# Working through a minibinder interface on RutF

The most distinctive residue at this site is a phenylalanine in a target loop, followed directly by two histidines. The target is the FMN reductase (NADH) RutF from Methanomassiliicoccales, and the binder was a 63-residue miniprotein. Structures and outcomes alike were computed rather than measured, with every effect resting on how a prediction model scored the interface.

Target sequence: MIDRRALHELTYGMYIIGAAEGGADNGQVSNTLFQVASEPTLVSVCINKVNRTHGMIKRSGAFAVSVLSKTAPMSLINLFGFHHGFDVEKFKEIPHRSADNGAPMVLSHTLAYIEVSVMSSLDAVTHTIFLGQVTSAGMLQEGEPMTYEFYRTVLKGHTPVTAPTFRPQERPPEIKG

Starting binder: DEDEEEIRRIAKYYGERFLEFFDYYGDDFPDNPSLRALYERLKDDGGDEDKVAEDLLGWDFFN

The binder's first helix lay along the target's Val50, Thr126 and Pro160 to Phe166. Its middle loop approached Phe82, and its tail, residues 57 to 63, ran past Phe82, His83 and His84 toward Val29.

Each step was built on the incumbent, the best design up to then. Swapped residues always belong to the binder, and the residues they contact belong to the target.

## The first helix and the histidine loop

The first step put phenylalanine in place of both Tyr14 and Tyr25 on helix 1, and aspartate in place of Leu57 in the tail. Predicted binding stayed put, so the incumbent remained. Without its hydroxyl, residue 14 lost a hydrogen bond to Thr126 but still rested against Thr126 and Thr162. Residue 25 left His158 and only grazed Phe166. Asp57 kept the bond to His84, which came from the backbone and so needed no particular side chain.

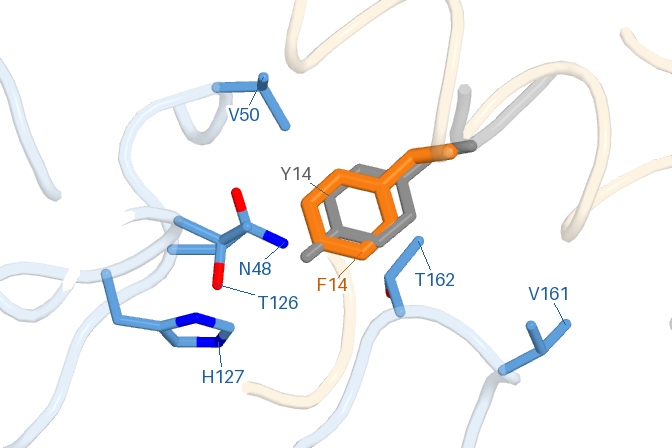
Phenylalanine in place of Tyr14 near Thr126 and Thr162, with the old side chain gray, the new one orange and target residues blue. These views use one predicted model apiece and draw its polar contacts as dashes; a bond that most other predictions lack is treated as absent in the text.

Next came aspartate in place of Ser34 and isoleucine in place of Leu35, both on helix 2, with phenylalanine in place of Trp59 in the tail. These seemed to leave predicted complex formation unaffected and were not kept. Asp34 gained a hydrogen bond to His83, while the binder's Asn32 lost one to Asn78. Ile35 still touched Phe82, and Phe59 still covered Phe82, His83 and His84.

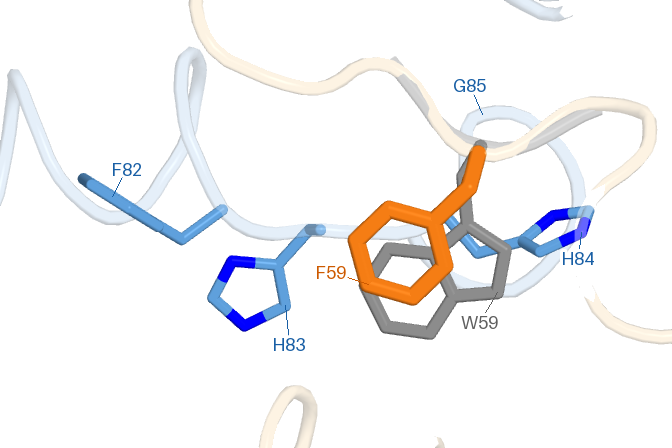
Phenylalanine in place of Trp59 beside the target's Phe82, His83 and His84.

The variant with only phenylalanine in place of Trp59 was expected to bind about as well as the incumbent, which stayed. A backbone hydrogen bond to Arg52 disappeared, but the smaller ring reached the same phenylalanine and histidines. One aromatic ring was apparently enough there.

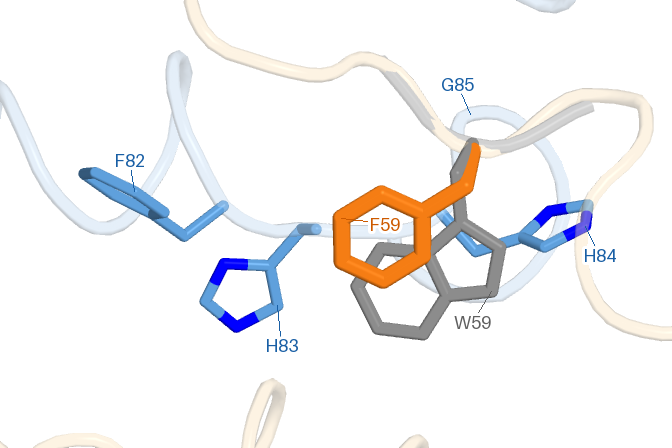
The lone swap of phenylalanine in place of Trp59, with the target's Phe82 to Gly85.

## The tail pocket and the Pro160 surface

With glutamine in place of Phe18 on helix 1, valine in place of Asn32 in the middle loop and lysine in place of Phe62 in the tail, predicted binding went down sharply. The variant could not be placed reliably and was dropped. Phe62 had filled a pocket lined by Met14, Val29, Phe82, Tyr151 and Pro160, a plausibly costly place to bury a charge. However, Phe18's contact with Pro160 to Thr162 and Asn32's bond to Asn78 could have mattered too.

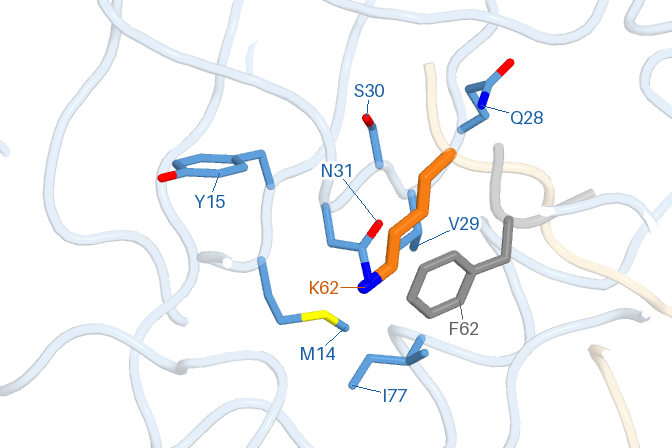
Lysine in place of Phe62, laid onto the earlier pose near the target's Met14, Val29 and Asn31.

The following step used methionine in place of Phe21 and lysine in place of Asp28 on helix 1, plus aspartate in place of Phe62. It seemed to disfavor the modelled complex and was discarded, again without a trustworthy pose. Phe21 had lain against Pro160, Val161 and Phe166, while Asp28 had only brushed His158. Both charges had now accompanied losses at position 62, consistent with a hydrophobic pocket, though neither was tested alone.

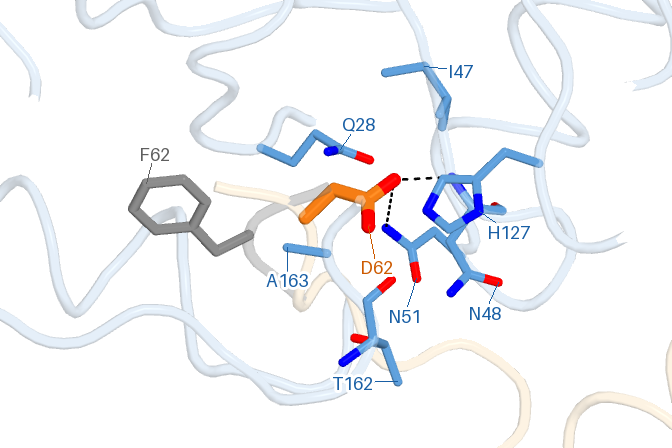
Aspartate in place of Phe62, with the target's Gln28, Asn48, Asn51 and His127.

The variant carrying tryptophan in place of Phe21 was predicted to bind more tightly and became the incumbent. The larger ring kept Pro160, Val161 and Phe166, reached Phe82, and hydrogen-bonded to the Thr159 backbone. Tryptophan offers both a broad nonpolar face and an NH donor, which probably suited this mostly hydrophobic patch. As a single swap, it could take the credit.

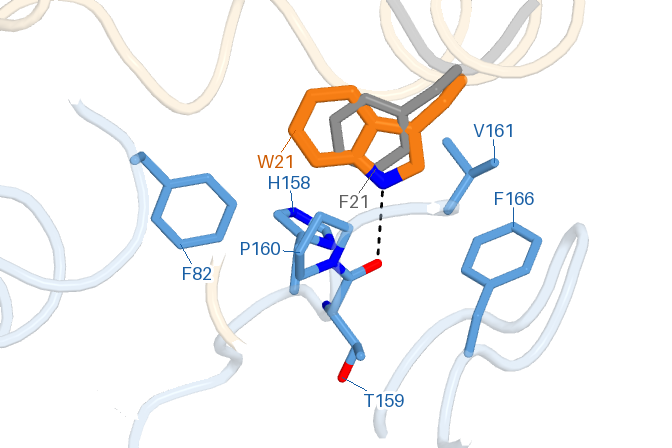
Tryptophan in place of Phe21 among the target's Phe82, Thr159, Pro160, Val161 and Phe166.

## The tail's center and the Lys49 edge

Proline in place of Glu6 on helix 1, with glutamine in place of both Phe18 and the tail's Phe61, sent predicted binding far down. No dependable pose emerged, and the incumbent stayed. Glu6 had formed a salt bridge with Lys49, Phe61 had sat against Phe82 and Pro160, and Phe18 had by now only skimmed Val161. Lost charge pairing, lost hydrophobic contact and a helix strained by proline were all possible causes.

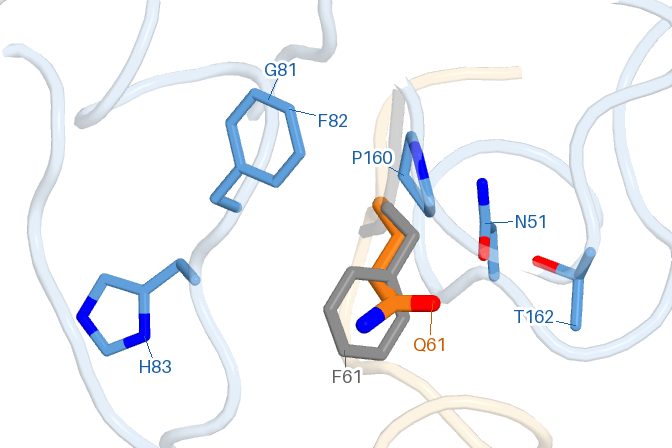
Glutamine in place of Phe61 near the target's Asn51, Phe82 and Pro160.

Serine in place of Asp3 on helix 1, tyrosine in place of Asn32 and alanine in place of the tail's Asp60 seemed to disfavor the predicted complex strongly, and were rejected. Asp60 had hydrogen-bonded to Asn26, Thr53 and the Arg52 backbone, and paired with Lys90. Alanine kept only backbone bonds, to Phe82 and His83, making that lost network my main suspect. Ser3 also gave up a salt bridge to Lys58, and Tyr32 traded Phe82 and His83 for closer contact with Asn78.

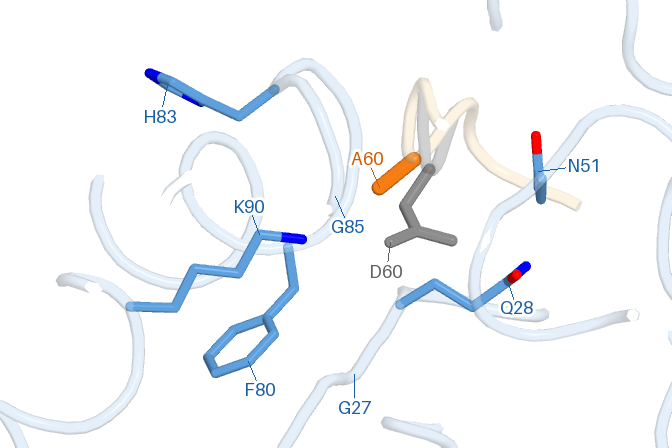
Alanine in place of Asp60, with the target's Gln28, His83 and Lys90.

A variant with valine in place of Leu35, isoleucine in place of Leu57 and leucine in place of Phe61 was expected to bind as well as the incumbent, and did not replace it. Val35 touched Phe82, and Ile57 kept the backbone bond to His84. Leu61 preserved the contacts with Asn51, Phe82 and Pro160, suggesting that this position could be hydrophobic without being aromatic.

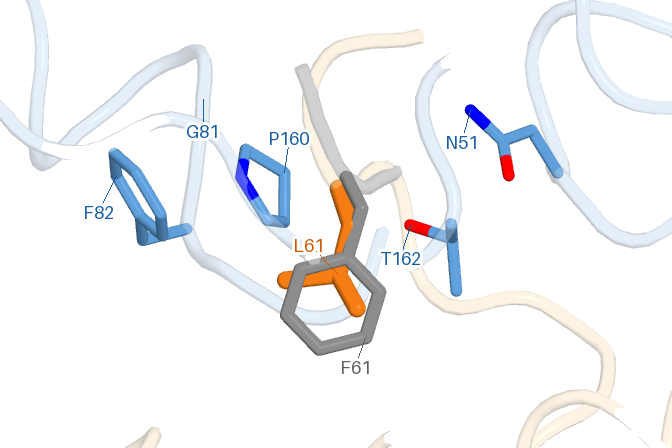
Leucine in place of Phe61 beside the target's Asn51, Phe82 and Pro160.

## Along helix 1, from Val50 to Arg171

With leucine in place of Phe18 and glutamate in place of Tyr24 on helix 1, and aspartate in place of Glu49 on helix 3, predicted binding went up. All three swaps entered the incumbent. Leu18 settled against Val161 and Thr162, where the ring had made only glancing contact. Glu24 formed a salt bridge with Arg171, whereas tyrosine had had no steady partner. Residue 49 stayed clear of the target. Better fit or charge pairing could explain the gain, but neither was isolated.

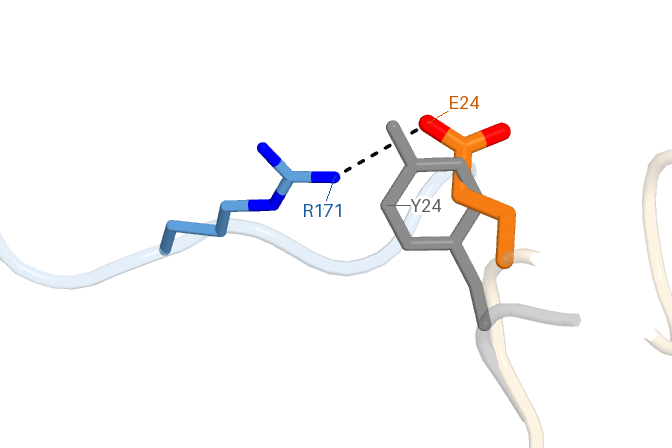
Glutamate in place of Tyr24 by the target's Arg171, with the old binder laid onto the new pose.

Arginine in place of Glu6, valine in place of Ile10 on helix 1 and isoleucine in place of Asp60 seemed to work heavily against the modelled complex. The pose was uncertain, and the swaps were dropped. Arginine put a positive charge where Glu6 had paired with Lys49, valine shortened a side chain that had touched Lys49, Val50 and Thr126, and isoleucine could not supply Asp60's polar bonds. Any of these might have contributed.

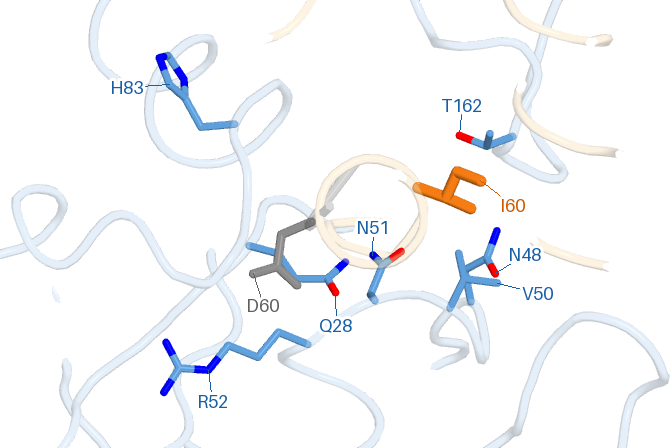
Isoleucine in place of Asp60, laid onto the earlier pose near the target's Gln28, Arg52 and His83.

The variant with valine in place of Leu18, lysine in place of Glu24 and tryptophan in place of Leu35 was predicted to bind much less tightly, so the incumbent held. The shorter Val18 hardly reached Val161 and Thr162, and Lys24 lost the Arg171 salt bridge. Trp35 still touched Phe82, but its bulk may have shifted the binder, whose Trp21 lost Pro160.

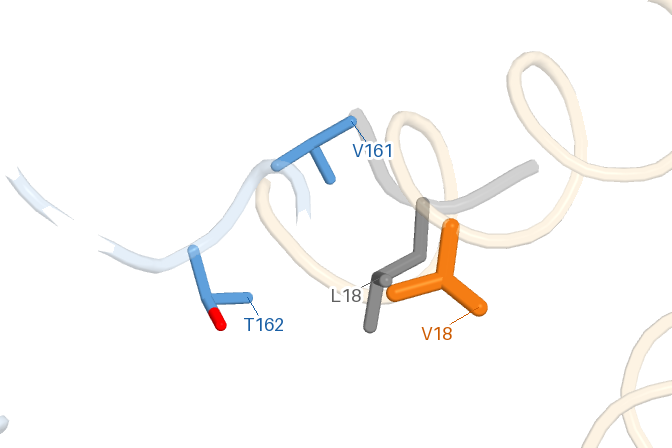
Valine in place of Leu18 opposite the target's Val161 and Thr162.

Leucine in place of Ile10, isoleucine in place of Leu18 and arginine in place of Leu57 lowered predicted binding a great deal and were not retained. Leu10 lost Val50 and Ile18 lost Val161, while Arg57 kept the backbone bond to His84. The helix swaps only moved a branch point, so shape may have mattered as much as hydrophobicity, though the added charge remained another explanation.

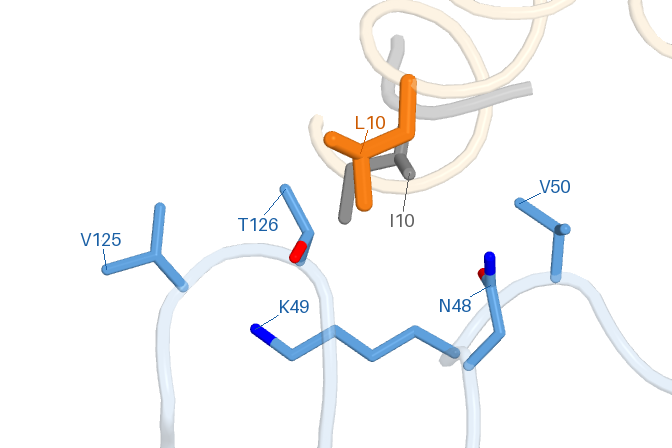
Leucine in place of Ile10 near the target's Lys49, Val50 and Thr126.

## The loops and the flanks of the site

Valine in place of Phe29 in the middle loop, with alanine in place of both Leu57 and Gly58 in the tail, seemed to disfavor predicted complex formation. The incumbent stayed. Val29 lost the ring's light touch on His158, and Ala57 lost the His84 bond. Ala58 kept its backbone bonds to Val50 and Gly85 and added contact with Phe86. Its methyl group may have nudged the tail, but that was only an inference.

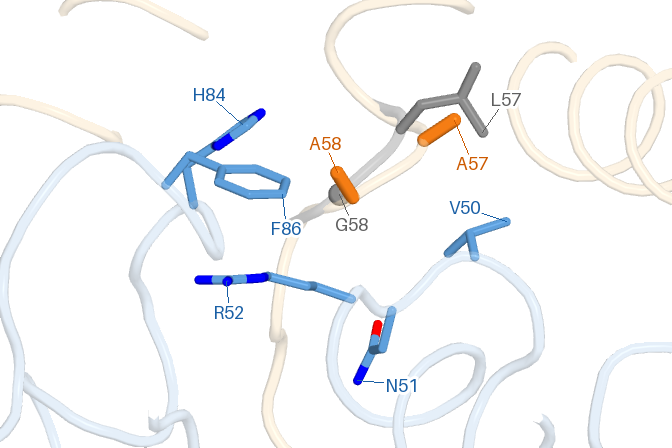
Alanine in place of Gly58 and Leu57, with the target's Val50, His84 and Phe86.

A variant with isoleucine in place of Arg17 and tryptophan in place of Tyr25 on helix 1, plus phenylalanine in place of Leu56 on helix 3, was expected to bind far less tightly and was set aside. Ile17 kept Val161. Trp25 left Pro168 and Gln169, including a backbone hydrogen bond, for Arg171 and Pro172. Phe56 kept Val50 and reached Thr162, which the binder's Leu18 lost. These contacts did not readily explain so large a drop.

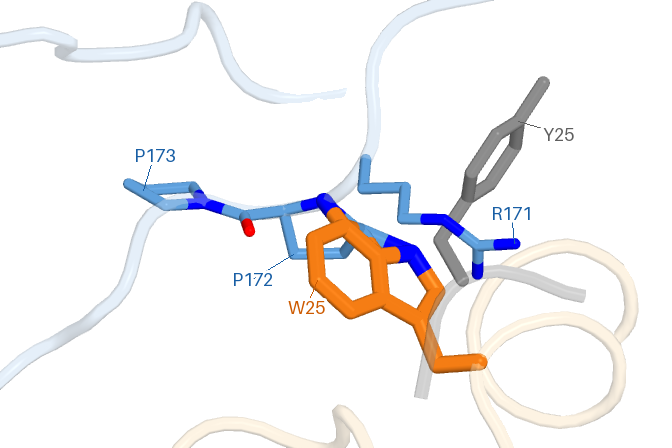
Tryptophan in place of Tyr25 near the target's Arg171 to Pro173, with the old binder laid onto the new pose.

With leucine alone in place of Trp21, predicted binding went down, and tryptophan stayed. Leucine lost Pro160 and only brushed Val161 and Phe166. Together with the earlier gain over phenylalanine, this suggested that the patch rewarded a large, flat side chain.

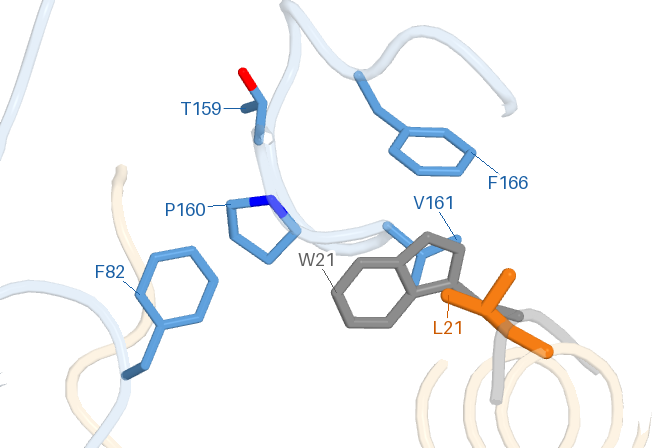
Leucine in place of Trp21 facing the target's Pro160, Val161 and Phe166.

Aspartate in place of Glu2, arginine in place of Glu6 and threonine in place of Ile10, all on helix 1, seemed to disfavor the computed complex markedly and were discarded. Residue 2 had no steady partner either way. Arg6 lost the Lys49 salt bridge, and the smaller, polar Thr10 kept Thr126 but lost Lys49 and Val50. That end of the helix had probably loosened.

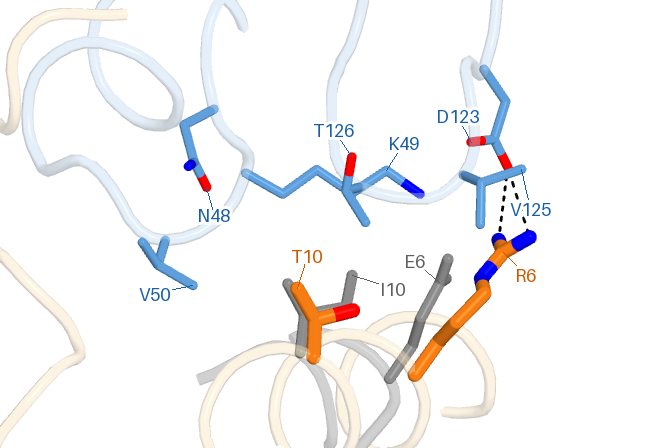
Threonine in place of Ile10 and arginine in place of Glu6, near the target's Lys49, Val50, Asp123 and Thr126.

The variant with proline in place of Glu16 on helix 1, alanine in place of Asp55 on helix 3 and phenylalanine in place of Trp59 was predicted to bind more tightly and became the incumbent. Residue 16 stayed off the target, Ala55 just reached His84, and Phe59 kept Phe82, His83 and His84. Elsewhere, the binder's Trp21 regained its bond to Thr159, while its Glu24 lost Arg171. Phe59 had been neutral alone in an earlier background, so the other swaps or the combination may have helped, perhaps by reseating helix 1.

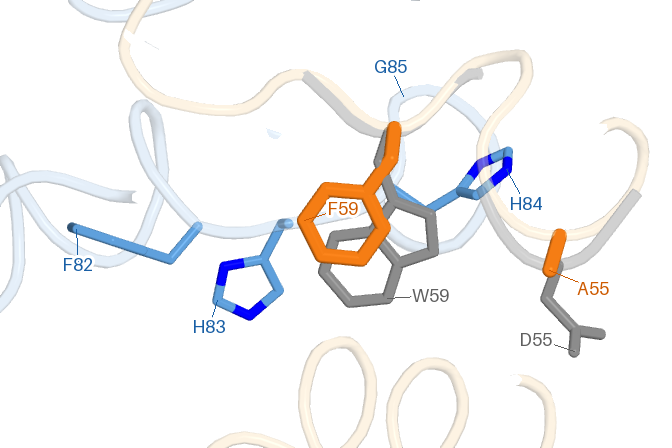
Phenylalanine in place of Trp59 and alanine in place of Asp55, beside the target's Phe82 to Gly85.

## The whole interface

That last design was the best overall, with a confidently modelled interface and far better predicted binding than the start. It carried Pro16, Leu18, Trp21, Glu24, Asp49, Ala55 and Phe59.

Final binder: DEDEEEIRRIAKYYGPRLLEWFDEYGDDFPDNPSLRALYERLKDDGGDDDKVAEALLGFDFFN

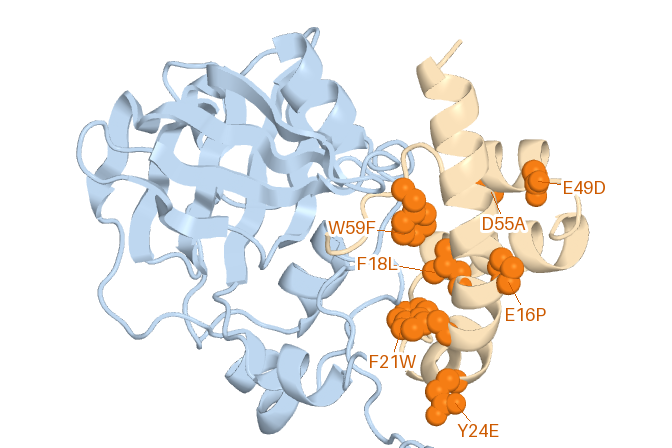
The final complex, with the target pale blue, the binder pale orange and the side chains that differ from the start as orange spheres.

The predictions favored a tail combining hydrophobic and polar anchors: Phe62 in the pocket by the target's Met14 and Tyr151, and Asp60 bonded to the target's Asn26, Thr53 and Lys90. Around the target's Phe82, binder position 59 accepted phenylalanine or tryptophan, and 61 accepted phenylalanine or leucine. Binder residues 57 and 58 bonded through their backbones, with glycine the safer choice at 58.

On helix 1, the clearest preference was tryptophan at 21, against the target's Thr159 to Val161 and Phe166. The predictions also leaned toward leucine at 18 by Val161, isoleucine at 10 by Val50, and glutamate at 6 opposite Lys49.

They argued against shrinking binder residue 21, putting a charge at 62, removing the carboxylate at 60, using glutamine at 18 or 61, and setting arginine opposite the target's Lys49. Only the preference at 21 was shown by single swaps, so the other warnings remained inferences from combined changes.